Biochemist: The target is interleukin-21 from Percomorphaceae: MKLVALCLFAVCCSSLANTSTVLNQVRKLREVQKELNDVKDTVLKSDKMFNAPPQDIEDGCCLSALKCFRTNLEIDAAEKPQRKLYRSLRNPLTESALAFCTSENNSTCQSCDSLPKVSGREFFNRLESLIQMGLSNLSMN

The starting minibinder is: DDDDEEEDEEEEAIRQLMQQYEEQIRIFEQMARQAENREELIAVLRALERFLRQQMRQFSDHPRLQRYLRYLLRMVREYMEMVERLAQ

Structural biologist: Every structure and outcome here is a computed prediction, with no laboratory measurement behind it.

Biochemist: What does glutamate 10 to asparagine do in the binder's first helix?

Structural biologist: It makes a poorer predicted binder. Glu10 forms a salt bridge with target Arg90, which neutral, shorter asparagine cannot reproduce, and the variant has no reliable docked arrangement.

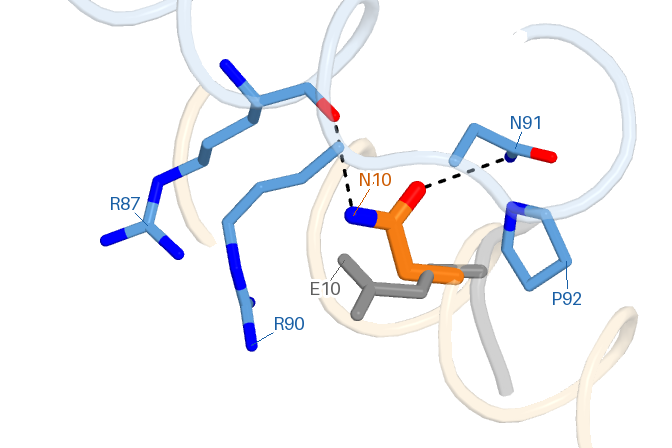
Glutamate 10 to asparagine near target Arg87, Arg90 and Pro92, with the old side chain gray, the new one orange and target residues blue. Dashes in these pictures mark polar contacts in a single prediction; the discussion ignores those that don't recur across predictions.

Biochemist: And glutamate 10 to methionine?

Structural biologist: Predicted affinity is lower, and the placement is again uncertain. Methionine has length but no charge, so both results suggest that the carboxylate facing target Arg90 matters. Glu10 stays.

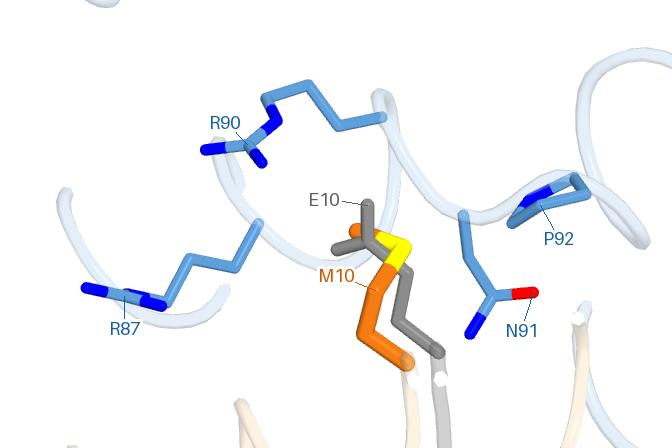
Glutamate 10 to methionine near target Arg87, Arg90 and Pro92.

Biochemist: What about aspartate 3 to serine, at the start of that helix?

Structural biologist: It is predicted to be tolerated. The salt bridge to target Arg83 gives way to a glancing contact with Arg87, while binder Met31 and Val44 pick up target Phe9 and Leu6. That bridge seems dispensable, but without a gain the parent sequence stands.

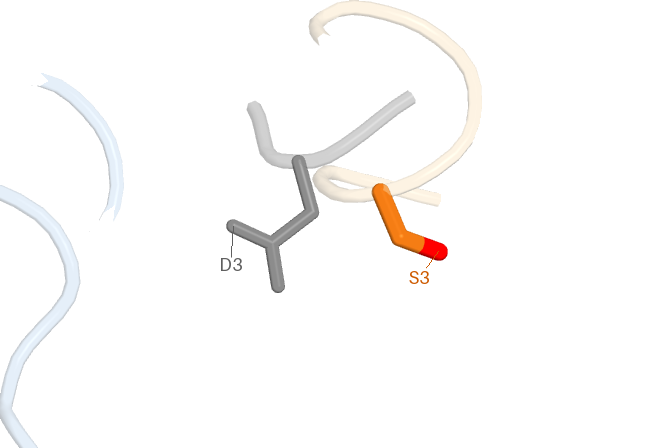
Aspartate 3 to serine, with the old binder laid onto the new pose and no target residue close enough to draw.

Biochemist: How does glutamate 9 to aspartate fare, also in the first helix?

Structural biologist: Predicted binding is about the same, so Glu9 remains. Either acid pairs with target Lys28 while lying near the like-charged Glu31. Binder Glu6 loses its own contacts with those residues and settles against target Lys84.

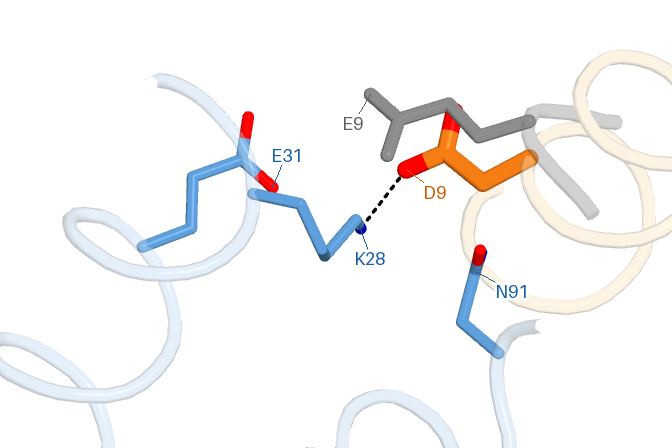
Glutamate 9 to aspartate near target Lys28, Glu31 and Asn91.

Biochemist: Further along that helix, what comes of glutamine 16 to isoleucine?

Structural biologist: This variant is predicted to bind better and becomes the parent sequence. Gln16 only grazes target Asn24, whereas isoleucine rests against Thr21, Asn24 and Leu93, probably burying more nonpolar surface. The binder also shifts: its Gln20 meets target Ala17, its Glu23 hydrogen-bonds to Asn18, and its Asp2 replaces Asp3 as the partner of Arg83.

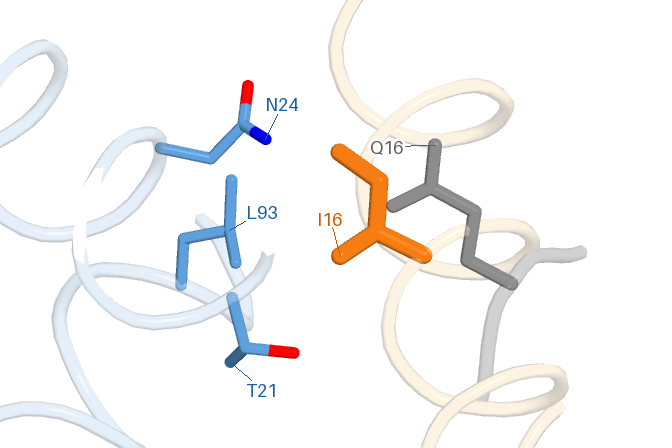
Glutamine 16 to isoleucine near target Thr21, Asn24 and Leu93.

Biochemist: And glutamine 58 to isoleucine, in the second helix?

Structural biologist: Predicted affinity is higher, and the mutation joins the parent sequence. Glutamine hydrogen-bonds to the backbone of target Glu95. Isoleucine gives that up to nestle against Leu63, Glu95 and Ala99 as the pose adjusts. With leucine and alanine lining this patch, hydrophobic packing seems worth more than the hydrogen bond.

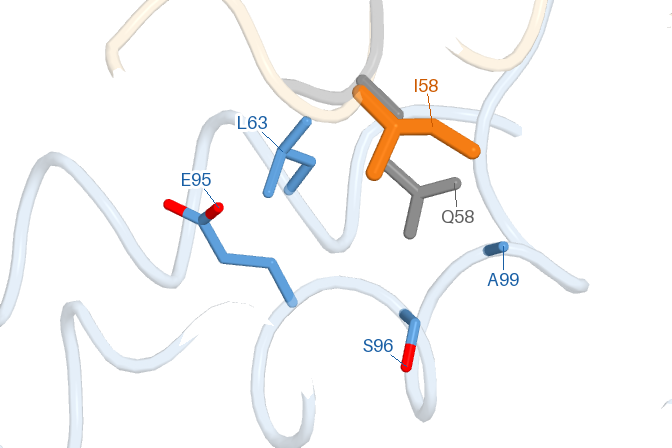
Glutamine 58 to isoleucine near target Leu63, Glu95 and Ala99.

Biochemist: What happens with aspartate 61 to tyrosine, in the loop after that helix?

Structural biologist: It is a much poorer predicted binder, so Asp61 stays. Although close to target Glu95, the aspartate forms salt bridges with Lys67 and Arg70, and its backbone hydrogen-bonds to Arg90. Tyrosine merely leans on Lys67, and binder His62 stops packing against Arg90. A bulky neutral ring apparently suits this basic patch badly.

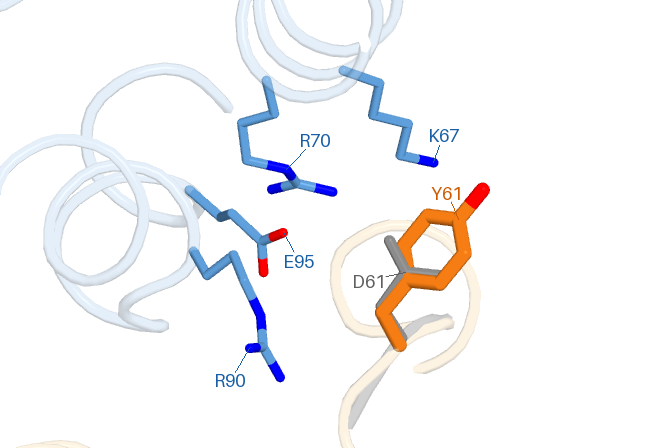
Aspartate 61 to tyrosine near target Lys67, Arg70, Arg90 and Glu95.

Biochemist: Back in the first helix, what about glutamate 6 to aspartate?

Structural biologist: The predicted effect is neutral, and the parent sequence is unchanged. Both acids lie against target Arg87. Aspartate adds a salt bridge to it, perhaps too exposed to water to contribute much.

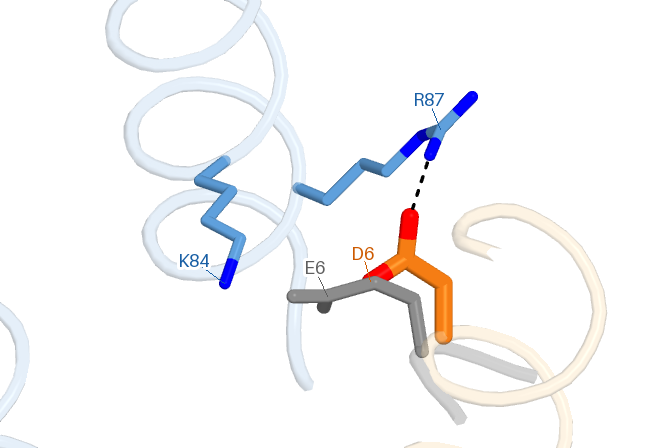
Glutamate 6 to aspartate near target Lys84 and Arg87.

Biochemist: What does leucine 17 to asparagine do in the middle of that helix?

Structural biologist: It is predicted to be severely damaging. Leu17 sits against the ring of target Pro92, and with asparagine no dependable pose emerges. A polar amide is probably a poor cover for that nonpolar surface.

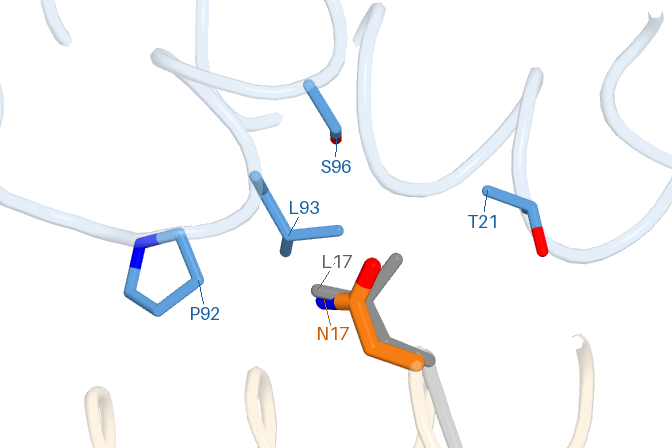
Leucine 17 to asparagine near target Pro92, Leu93 and Ser96.

Biochemist: And leucine 17 to threonine?

Structural biologist: That variant is predicted to bind far worse, so leucine remains. The shorter threonine hardly reaches target Pro92. Binder Ile16 also loses target Thr21, and Gln20 loses Ala17, suggesting that Leu17 helps seat this whole stretch of helix.

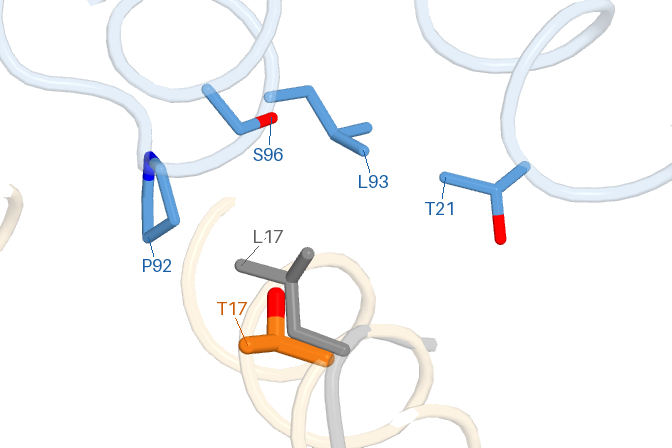
Leucine 17 to threonine near target Thr21, Pro92 and Leu93.

Biochemist: What about glutamate 9 to alanine?

Structural biologist: Predicted affinity hardly moves, and the mutation is not kept. The attraction to target Lys28 and the repulsion from Glu31 both disappear, possibly cancelling, while the backbone at Ala9 hydrogen-bonds to target Asn91.

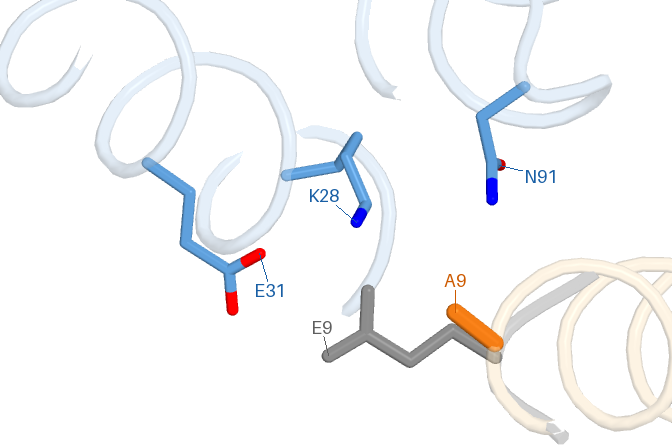
Glutamate 9 to alanine near target Lys28, Glu31 and Asn91.

Biochemist: In the second helix, how does alanine 43 to isoleucine fare?

Structural biologist: It is predicted to diminish binding sharply, so Ala43 stays. Alanine has no persistent target contact. Isoleucine reaches target Val4, but binder His62, far away, loses its packing on Arg90. The added bulk may disturb how the binder sits, though the contacts don't explain so large a drop.

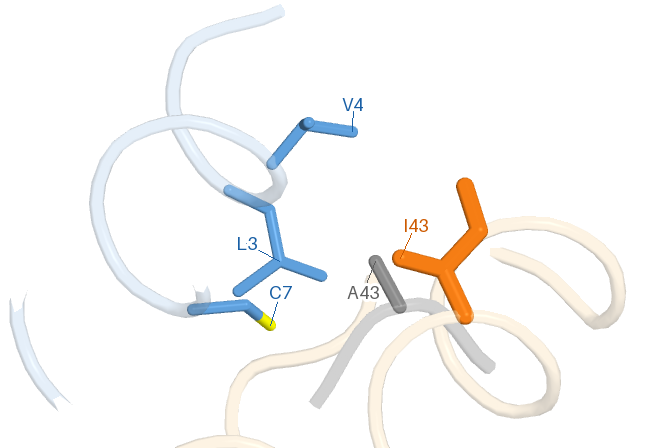
Alanine 43 to isoleucine near target Leu3, Val4 and Cys7.

Biochemist: And phenylalanine 59 to histidine, in the loop?

Structural biologist: This one is predicted to be advantageous and is carried into the parent sequence. Phenylalanine touches target Pro92 and Ser96. Histidine keeps both, and also packs against and hydrogen-bonds to Glu95. A ring with polar nitrogens seems to suit this partly polar site, even though binder Asp61 loses its bridge to target Lys67.

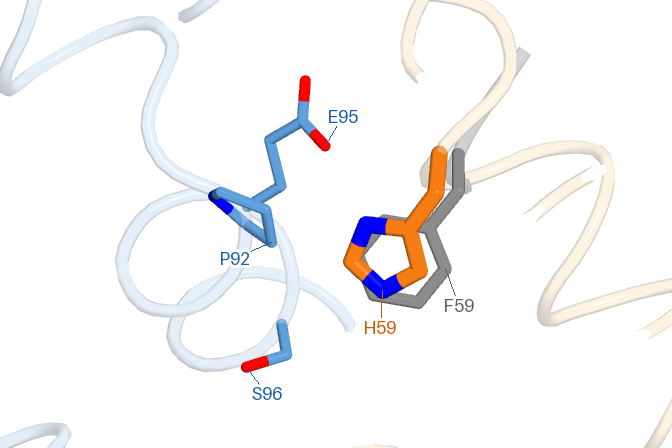
Phenylalanine 59 to histidine near target Pro92, Glu95 and Ser96.

Biochemist: What does leucine 17 to phenylalanine give?

Structural biologist: Predicted affinity is much lower, and Leu17 is retained. Its contact with target Pro92 gives way to a complex that cannot be placed with confidence. Since asparagine and threonine also fare badly, the site probably needs leucine's size and shape as well as its hydrophobicity.

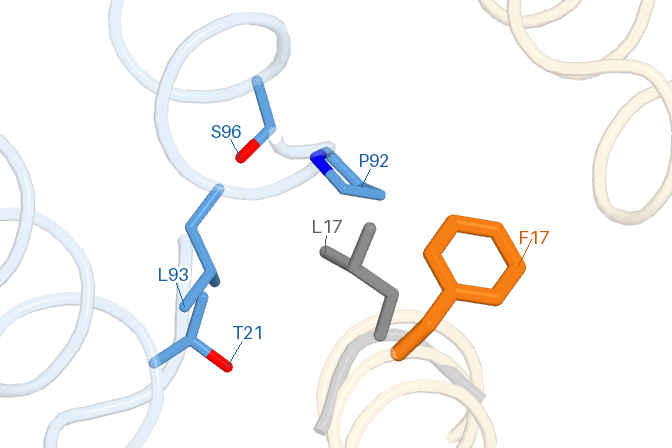
Leucine 17 to phenylalanine, with the variant laid onto the earlier pose, near target Pro92, Leu93 and Ser96.

Biochemist: What about glutamate 29 to glutamine, late in the first helix?

Structural biologist: It is predicted to make no real difference and is left out. Neither residue has a lasting contact with the target, so this charge probably matters little to the interface.

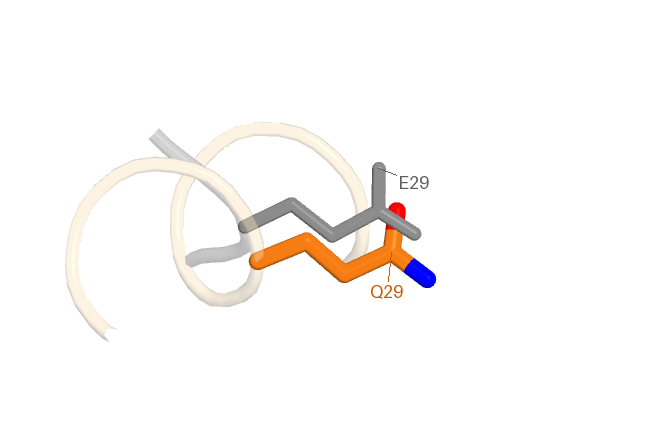
Glutamate 29 to glutamine, with no target residue close enough to draw.

Biochemist: And glutamine 54 to arginine, in the second helix?

Structural biologist: Predicted binding stays level, so Gln54 remains. Glutamine brushes target Thr102 and Glu104, while the longer arginine hydrogen-bonds to the backbone of Ala99 and Thr102. Those bonds may only replace ones otherwise made with water.

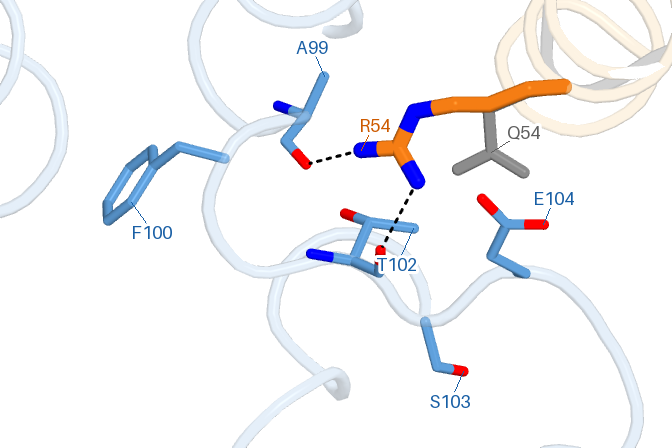
Glutamine 54 to arginine near target Ala99, Thr102 and Glu104.

Biochemist: How does glutamate 6 to aspartate behave now that the binder has His59?

Structural biologist: It is again predicted to be tolerated, and is not adopted. Both side chains rest on target Arg87, this time without a salt bridge, and binder Arg57 gains a contact with target Glu104. The acid's length seems unimportant.

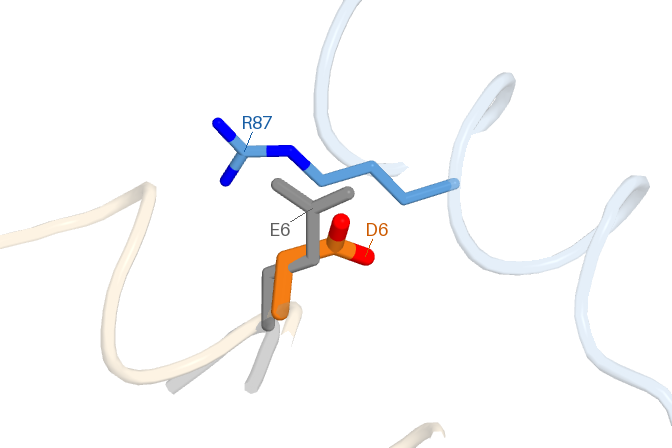
Glutamate 6 to aspartate near target Arg87.

Biochemist: What comes of serine 60 to glutamate, in the loop?

Structural biologist: The variant is predicted to bind about as well as the parent sequence, which stands. A hydrogen bond to target Lys67 becomes a salt bridge with some packing. Either polar partner appears adequate for that flexible lysine.

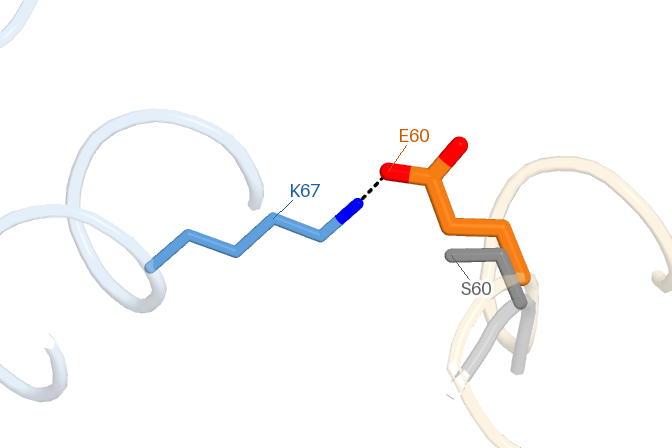
Serine 60 to glutamate near target Lys67.

Biochemist: And glutamate 9 to arginine?

Structural biologist: Predicted affinity is essentially unchanged, so Glu9 stays. Reversing the charge switches the salt bridge from target Lys28 to Glu31. Elsewhere, binder His59 gains a hydrogen bond to target Ser96, and Asp2 loses its bridge to Arg83. With opposite charges side by side, the target seems indifferent to which one it meets.

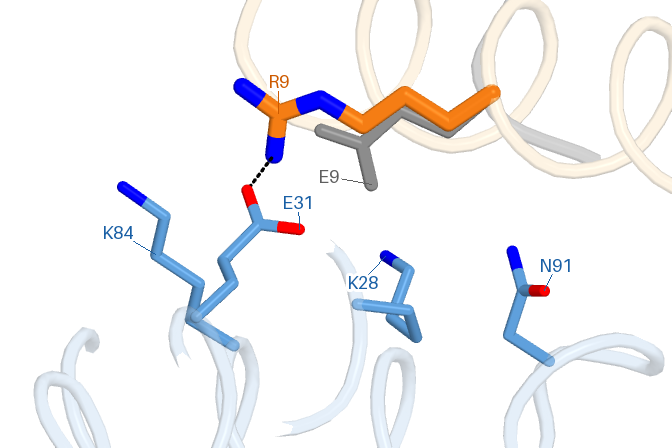
Glutamate 9 to arginine near target Lys28, Glu31 and Asn91.

Biochemist: Which design comes out best overall?

Structural biologist: The one combining glutamine 16 to isoleucine, glutamine 58 to isoleucine and phenylalanine 59 to histidine. It is a far better predicted binder than the starting design, with a confidently modelled interface: DDDDEEEDEEEEAIRILMQQYEEQIRIFEQMARQAENREELIAVLRALERFLRQQMRIHSDHPRLQRYLRYLLRMVREYMEMVERLAQ

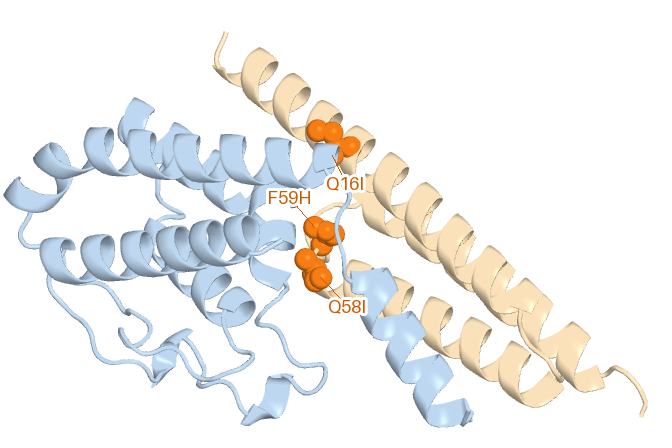
The final complex, with the target pale blue, the binder pale orange and side chains that differ from the start as orange spheres.

Biochemist: So what does this target want from a binder?

Structural biologist: The predictions favor closely fitted hydrophobic side chains around target Pro92 and its neighbors: binder Leu17 on Pro92, Ile16 against Thr21 and Leu93, and Ile58 against Leu63 and Ala99. Beside target Glu95 they favor a ring that can hydrogen-bond, as binder His59 does; His62, never varied, bonds there too. They also favor acids at binder positions 10 and 61, facing target Arg90 and Arg70.

Binder positions 3, 6, 9, 29, 54 and 60 accept the substitutions tried, and extra polar contacts there bring no predicted gain. The changes to avoid are removing the charge at 10, putting a bulky neutral ring at 61, enlarging Ala43, and replacing Leu17 with something polar, shorter or aromatic.